The target is a DUF952 domain-containing protein from Rhodohalobacter. Its binding site consists mostly of strands and loops, with hydrophobic side chains bordered by charged ones.

Target sequence: MKSDLLFYVVSARKWPSLTIEGHFVPEELKEKGKISLVEPQQVNTYLNEHFSGRKNLFLLIIDITRMEKRPKKQDGHFILEHSIPVDAILDKIRLDSSKEGFFDIQIEQN

Starting minibinder, 77 residues: EYVVEEEQYIEDREGRRRRAEIRIDRDGNKIQRLFDRDGRLVIEREIRERDKDEIREYPVFREVYERALRKYREYRQ

Predicted starting complex, target first:
């Protein structure tokens, strides 16, 4: 269904260098001109498909109502074509995969 | 089971409110919870010692986290 919270995953080591003048500018934006955000129910699948075995990641919690331009849904993901204002990031949560290399975080939508 | 339960409300640009909660049990284990605008729980996770600097970085959780810590210290006295 609709959610006003979306998620993005970034290396915690890279985070400080990607925040410029109050905006988060991920490498994806620089390379592809867009940022793909995931809905709460997609986060574990996304982590396990793209970040398996990884440690020291940040899961960014993004409030899309704090953005002038809202993301648009394309191909099952929400797409932004601009940087993310830091004021729209409600929290960043440090994540590590399990010893088996998997993620299973407690995210749900009632 | 929880000896501290603190909440804070976050307003979006349209005046809608989300609940952010911190819960602490008697042993000091801390849970962070964030709800969407319809009151549905979106994320729940344990706050580990390594997470304290990150949770303090964001005003939404910093205020409720610090308030919860103060209440827990009072419980322990």
């Amino acid at each position: 269904m609709k959610s006003d919270l979306l998620f993005y995953v970034v290396s915690a080591r890279k985070w400080p260098s990607l925040t410029i003048e109050g905006h988060f500018v991920p490498e994806e934006l620089k390379e592809k001109g867009k940022i793909s955000l995931v809905e709460p129910q997609q986060v574990n699948t996304y982590l396990n498909e793209h970040f398996s075995g990884r440690k020291n990641l940040f899961l960014l919690i993004i409030d899309i109502t704090r953005m002038e331009k809202r993301p648009k849904k394309q191909d099952g993901h929400f797409i932004l074509e601009h940087s993310i204002p830091v004021d729209a990031i409600l929290d960043k949560i440090r994540l590590d995969s399990s010893k088996e290399g998997f993620f299973d975080i407690q995210i749900e939508q009632n | 089971e929880y000896v501290v339960e603190e909440e804070q409300y976050i307003e979006d640009r349209e005046g809608r409110r989300r609940r952010a909660e911190i819960r602490i049990d008697r042993d000091g284990n801390k849970i962070q919870r964030l709800f969407d605008r319809d009151g549905r729980l979106v994320i729940e996770r344990e706050i580990r010692e390594r997470d304290k600097d990150e949770i303090r970085e964001y005003p939404v959780f910093r205020e409720v986290y610090e308030r919860a810590l103060r209440k827990y210290r009072e419980y322990r006295q």

Every structure here, and every gain, loss or tie in binding, is a computational estimate and not a measurement.

In the starting design, the binder's fourth strand pairs with the backbone of target Q106 and E108 and lays side chains against target L5, I93 and I107. Its first helix and the following loop cover the target from I89 to D96, while an arginine-rich region faces target D4, D63 and T65. Each mutant is compared with the baseline, the best design so far, and changes always refer to binder residues.

Per the model, binding after R37S moves neither up nor down. The loop arginine packs against target D4 and forms a salt bridge with it, whereas serine offers a hydrogen bond. Binder R16 picks up a salt bridge to D4, which may compensate. The baseline stays.

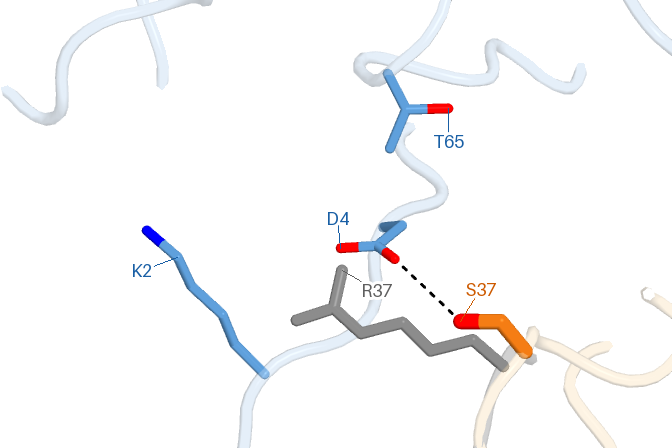
R37S near target K2, D4 and T65, with the old side chain gray, the new one orange and target residues blue. Here and below, any dashes link polar atoms that lie close in one sampled model; a bond that most other predictions lack is treated as absent in the text.

Against the baseline, the R37E mutant loses heavily on predicted affinity. It cannot be placed confidently on the target, so its contacts are unknown. A likely cause is repulsion, since an acid replaces the positive partner of target D4.

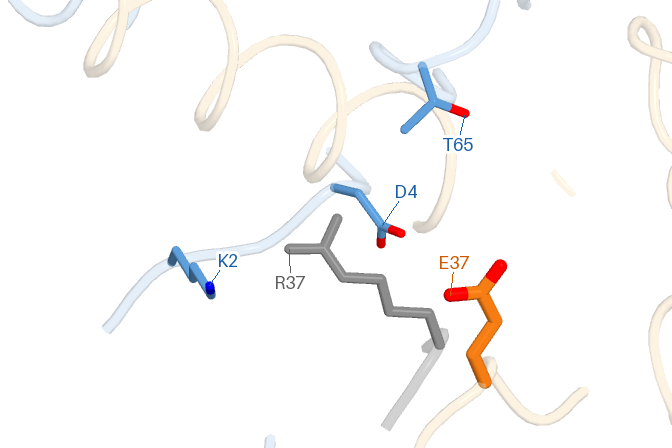
R37E laid onto the earlier design's pose, near target K2, D4 and T65.

When you put R40G/E57A into the binder, modelled affinity holds. Loop position 40 has no stable target contact before or after. In the first helix, alanine gives up the salt bridge from E57 to target K92, but binder E54 gains one to that lysine and binder R16 gains one to target D4, perhaps covering the loss. Neither change is kept.

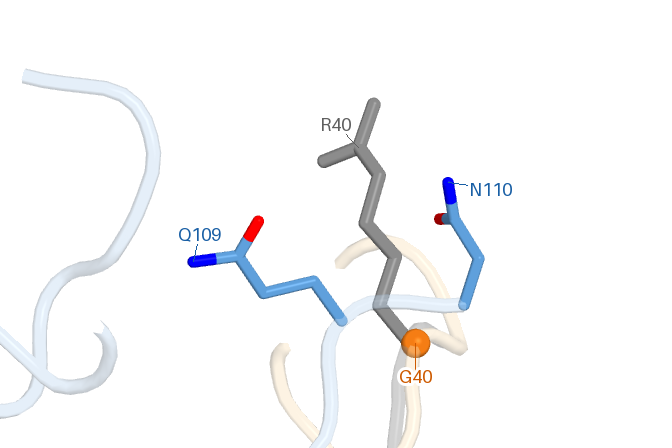
R40G with target Q109 and N110.

Taken as a pair, R40L/E57Y appears to strongly disfavor binding in the model, and no reliable complex emerges. The same positions tolerate glycine and alanine, so added bulk is a more plausible cause than lost charge, though either change could be responsible.

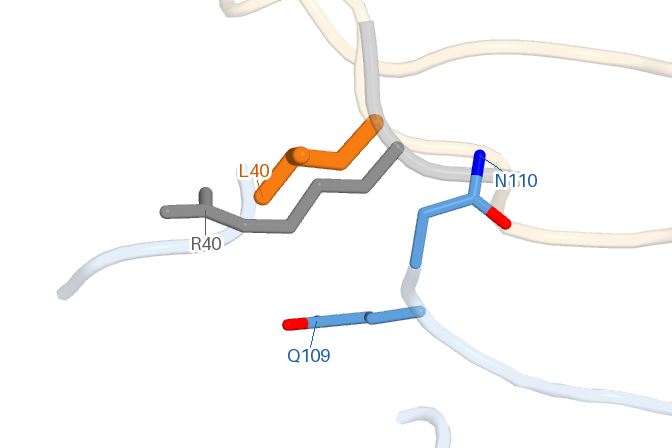
R40L with target Q109 and N110.

Computed binding after R45K stays level with the baseline. On the fourth strand, lysine preserves both the positive charge and the packing against target I93. It adds a hydrogen bond to the backbone of target R94, and binder R16 again bridges to target D4, without evident benefit. Arginine stays.

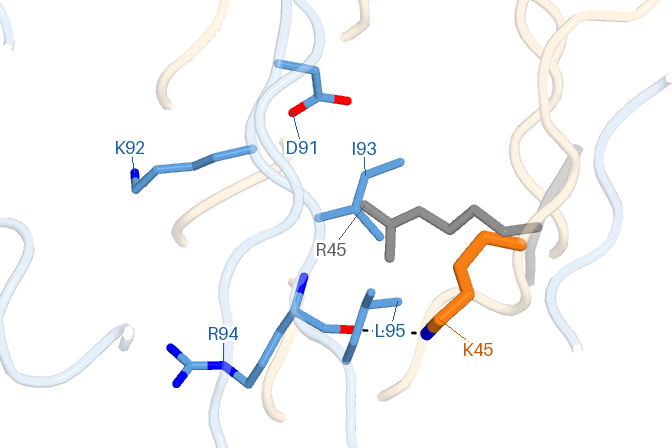
R45K beside target D91, K92, I93, R94 and L95.

The Y58F mutant beats the baseline on predicted affinity. Either ring, in the loop after the first helix, lies against target I89, L90, D91 and K92, so the contacts do not explain the gain. Possibly this partly hydrophobic patch prefers a ring with no hydroxyl to desolvate. Y58F enters the baseline.

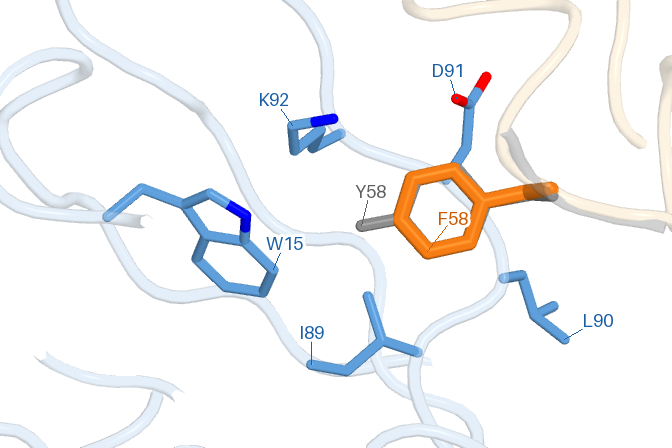
Y58F with target W15, I89, L90, D91 and K92.

With R37H in the binder, expected affinity rises sharply. In the current baseline, R37 only packs against target D4, and histidine has no persistent target contact. Elsewhere, binder R13 gains packing and a backbone hydrogen bond with target T65, and binder R16 is no longer close to the like charge of target R70. Less favorably, binder R18 loses its salt bridge to D4 and binder E14 approaches that acid. The benefit may come from the neighboring loop settling differently, but simply removing arginine seems insufficient, given the serine and glutamate results. R37H is carried forward.

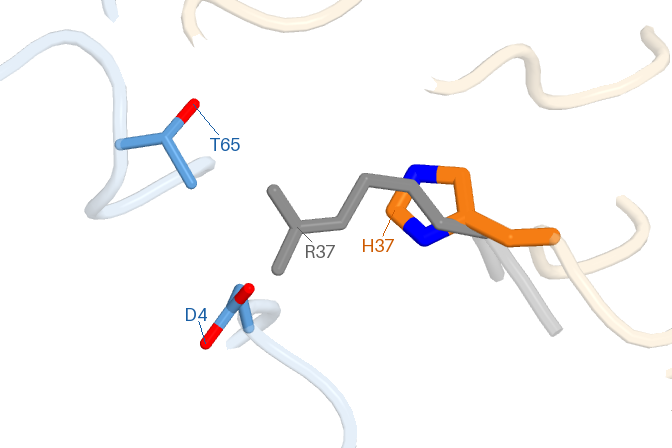
R37H with target D4 and T65.

Taken together, E54S/F58Y appears to weaken modelled binding greatly. Binder E54, in the first helix, packs against the target's own F58 and forms a salt bridge with target R94. Serine trades both for a hydrogen bond to the backbone of target K92. The restored tyrosine keeps the ring's partners, while binder F61 loses touch with target D91. Undoing Y58F probably costs something, so serine's share is uncertain.

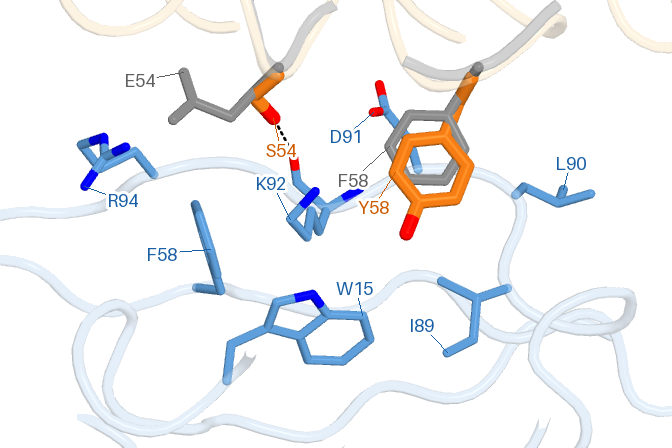
E54S/F58Y with target W15, F58, I89 through K92, and R94.

Per the model, binding after R13Y moves far downward. The loop arginine lies against target T65 and R66 and makes a backbone hydrogen bond to T65. Tyrosine instead rests on target R66 and M67, and binder E14 also comes away from T65. New contacts elsewhere, including binder I10 on target L90, do not make up the difference, suggesting that the loop's hold on T65 matters.

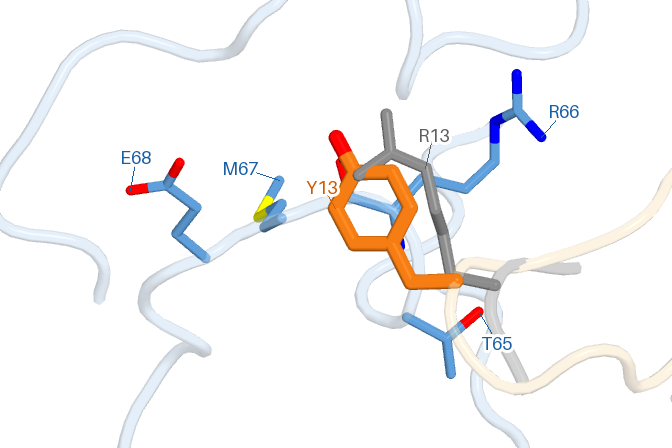
R13Y with target T65, R66, M67 and E68.

Against the baseline, R13Q/D36Y loses badly on computed affinity. Glutamine retains the arginine's contacts with target T65 and R66. At loop position 36, tyrosine exchanges a hydrogen bond to target S3 for packing on target L5 and removes an acid from near target E108. Binder E14 again leaves T65. The lost hydrogen bond or the missing arginine could each matter, and this mutant cannot separate them.

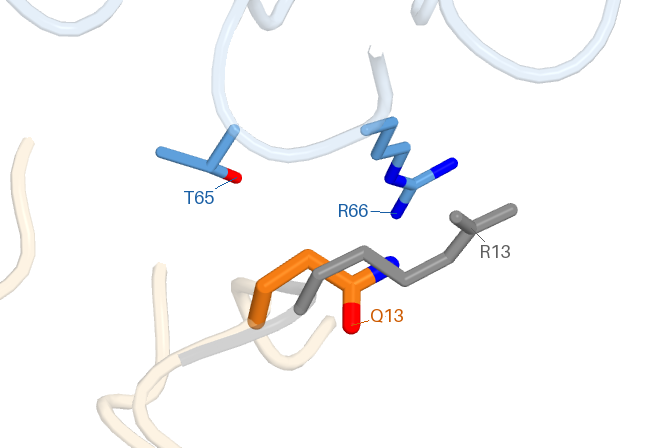
R13Q with target T65 and R66.

When you introduce E14L/V60A, predicted affinity rises. Leucine keeps loop position 14 against target T65, giving up a salt bridge to target R70 but also removing a negative charge near target D4. In the loop after the first helix, alanine touches target L90 where valine had no lasting contact, and binder F58 now reaches target W15. Less repulsion and closer packing are both plausible contributors. Both changes join the baseline.

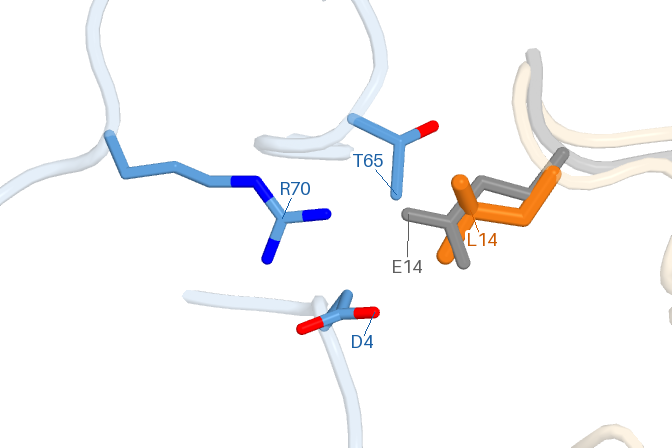
E14L with target D4, T65 and R70.

On its own, R18Y appears to strongly disfavor binding in the model. This second-strand arginine packs against target L5 and pairs its charge with target D63. The mutant has no dependable bound position, but tyrosine cannot form that salt bridge and its rigid ring may fit poorly.

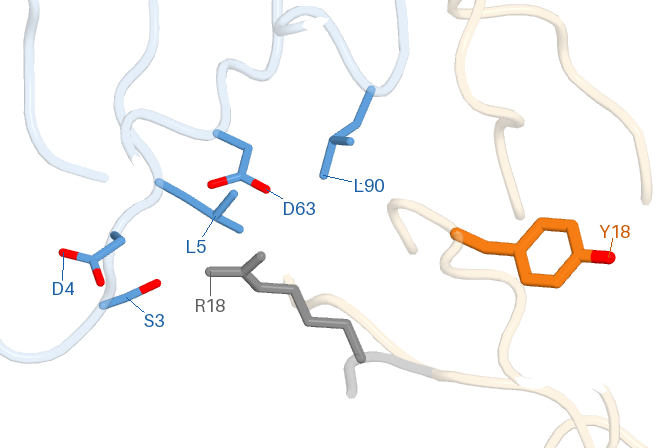
R18Y laid onto the earlier design's pose, with target S3, D4, L5, D63 and L90.

Computed binding after R50P drops far below the baseline. In the first helix, R50 forms a salt bridge with target D96 and packs against target R94 despite their shared charge. The proline mutant cannot be docked with confidence. Proline removes the charge and restricts the backbone, and either could hurt.

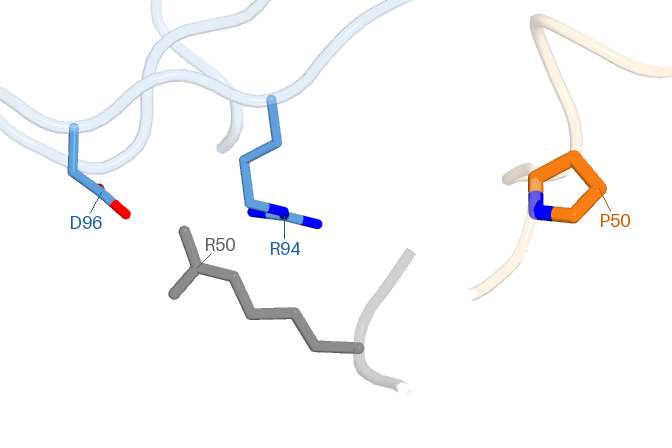
R50P laid onto the earlier design's pose, with target R94 and D96.

The F61I mutant loses to the baseline on expected affinity. Both side chains pack against target D91 from the same loop, and binder R45 even gains a salt bridge to D91, so the contacts leave the loss unexplained. A flat ring may cover this surface better than a branched chain.

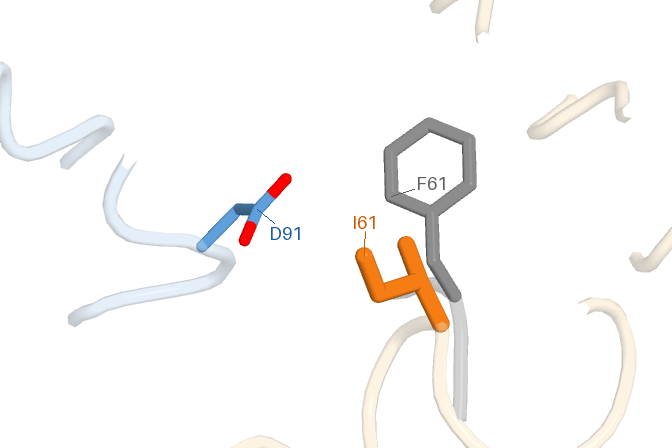
F61I with target D91.

With V42L in the binder, modelled affinity falls. This fourth-strand position keeps its packing on target L5 and its backbone pairing with target E108, but binder F58 loses contact with target W15. Valine's beta-branching suits a strand, and the longer leucine may nudge the binder out of place.

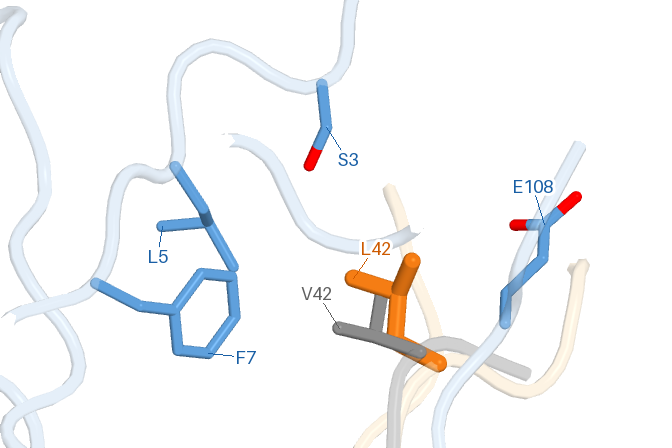
V42L with target S3, L5, F7 and E108.

Taken alone, R16N appears to cut predicted binding severely. In the baseline, this second-strand arginine forms a salt bridge with target D4, while the shorter, neutral asparagine finds no stable partner. Binder F58 and F61 also lose their contacts with target W15 and D91, respectively, hinting at a shift across the interface.

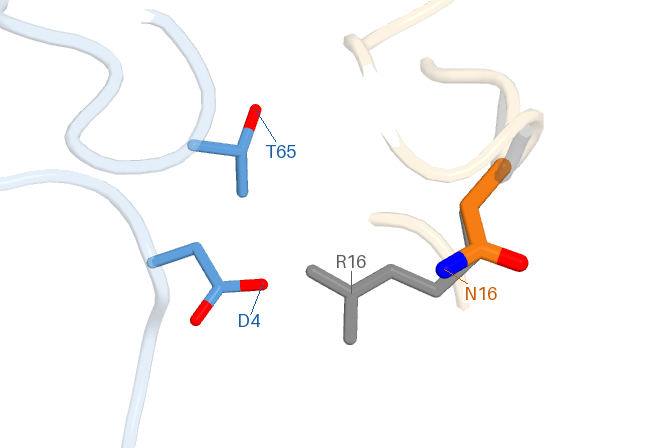
R16N with target D4 and T65.

Per the model, binding after R16Y also moves steeply downward. Tyrosine makes no lasting target contact, and binder F58 again parts from target W15. Since a small and a large neutral residue both fare poorly, the charge pairing with target D4 is probably what counts.

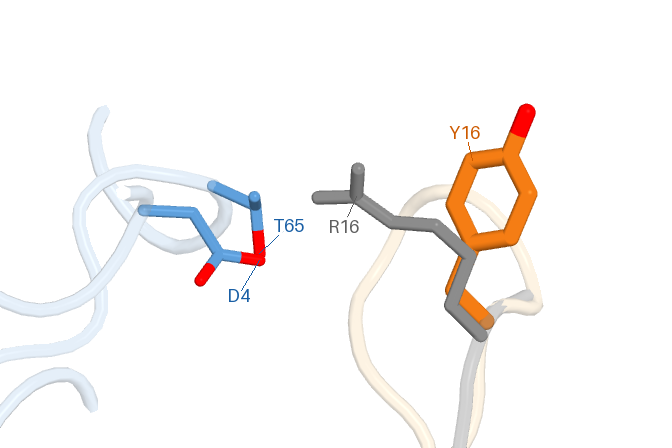
R16Y with target D4 and T65.

The best design overall is E14L/R37H/Y58F/V60A. It has a confidently modelled interface and is predicted to bind far better than the starting design.

Final sequence: EYVVEEEQYIEDRLGRRRRAEIRIDRDGNKIQRLFDHDGRLVIEREIRERDKDEIREFPAFREVYERALRKYREYRQ

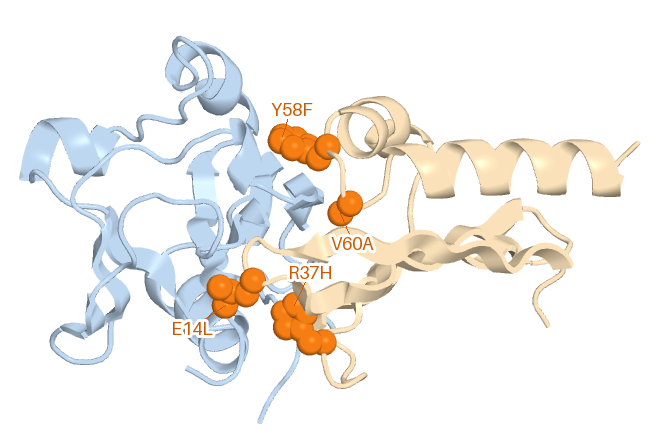
The whole final complex, with the target pale blue, the binder pale orange and side chains that differ from the start as orange spheres.

The predictions favor a binder that pairs a strand with target Q106 and E108, with valine preferred over leucine at binder position 42, and that meets the target's acids with long, positive side chains: binder R16 for D4, R18 for D63 and R50 for D96. Over target W15 and I89 through K92, they favor phenylalanine at binder positions 58 and 61. Near target D4 and T65, they favor binder R13 and H37, while binder L14 and A60 are supported only as a pair. Binder D36 and E54 are worth retaining, though neither is tested alone.

Binder position 45 accepts lysine, and positions 40 and 57 accept small residues together. The changes to avoid are an acid at binder position 37, neutral residues at 16, tyrosine at 13 or 18, proline at 50, and the bulky leucine and tyrosine pair at 40 and 57.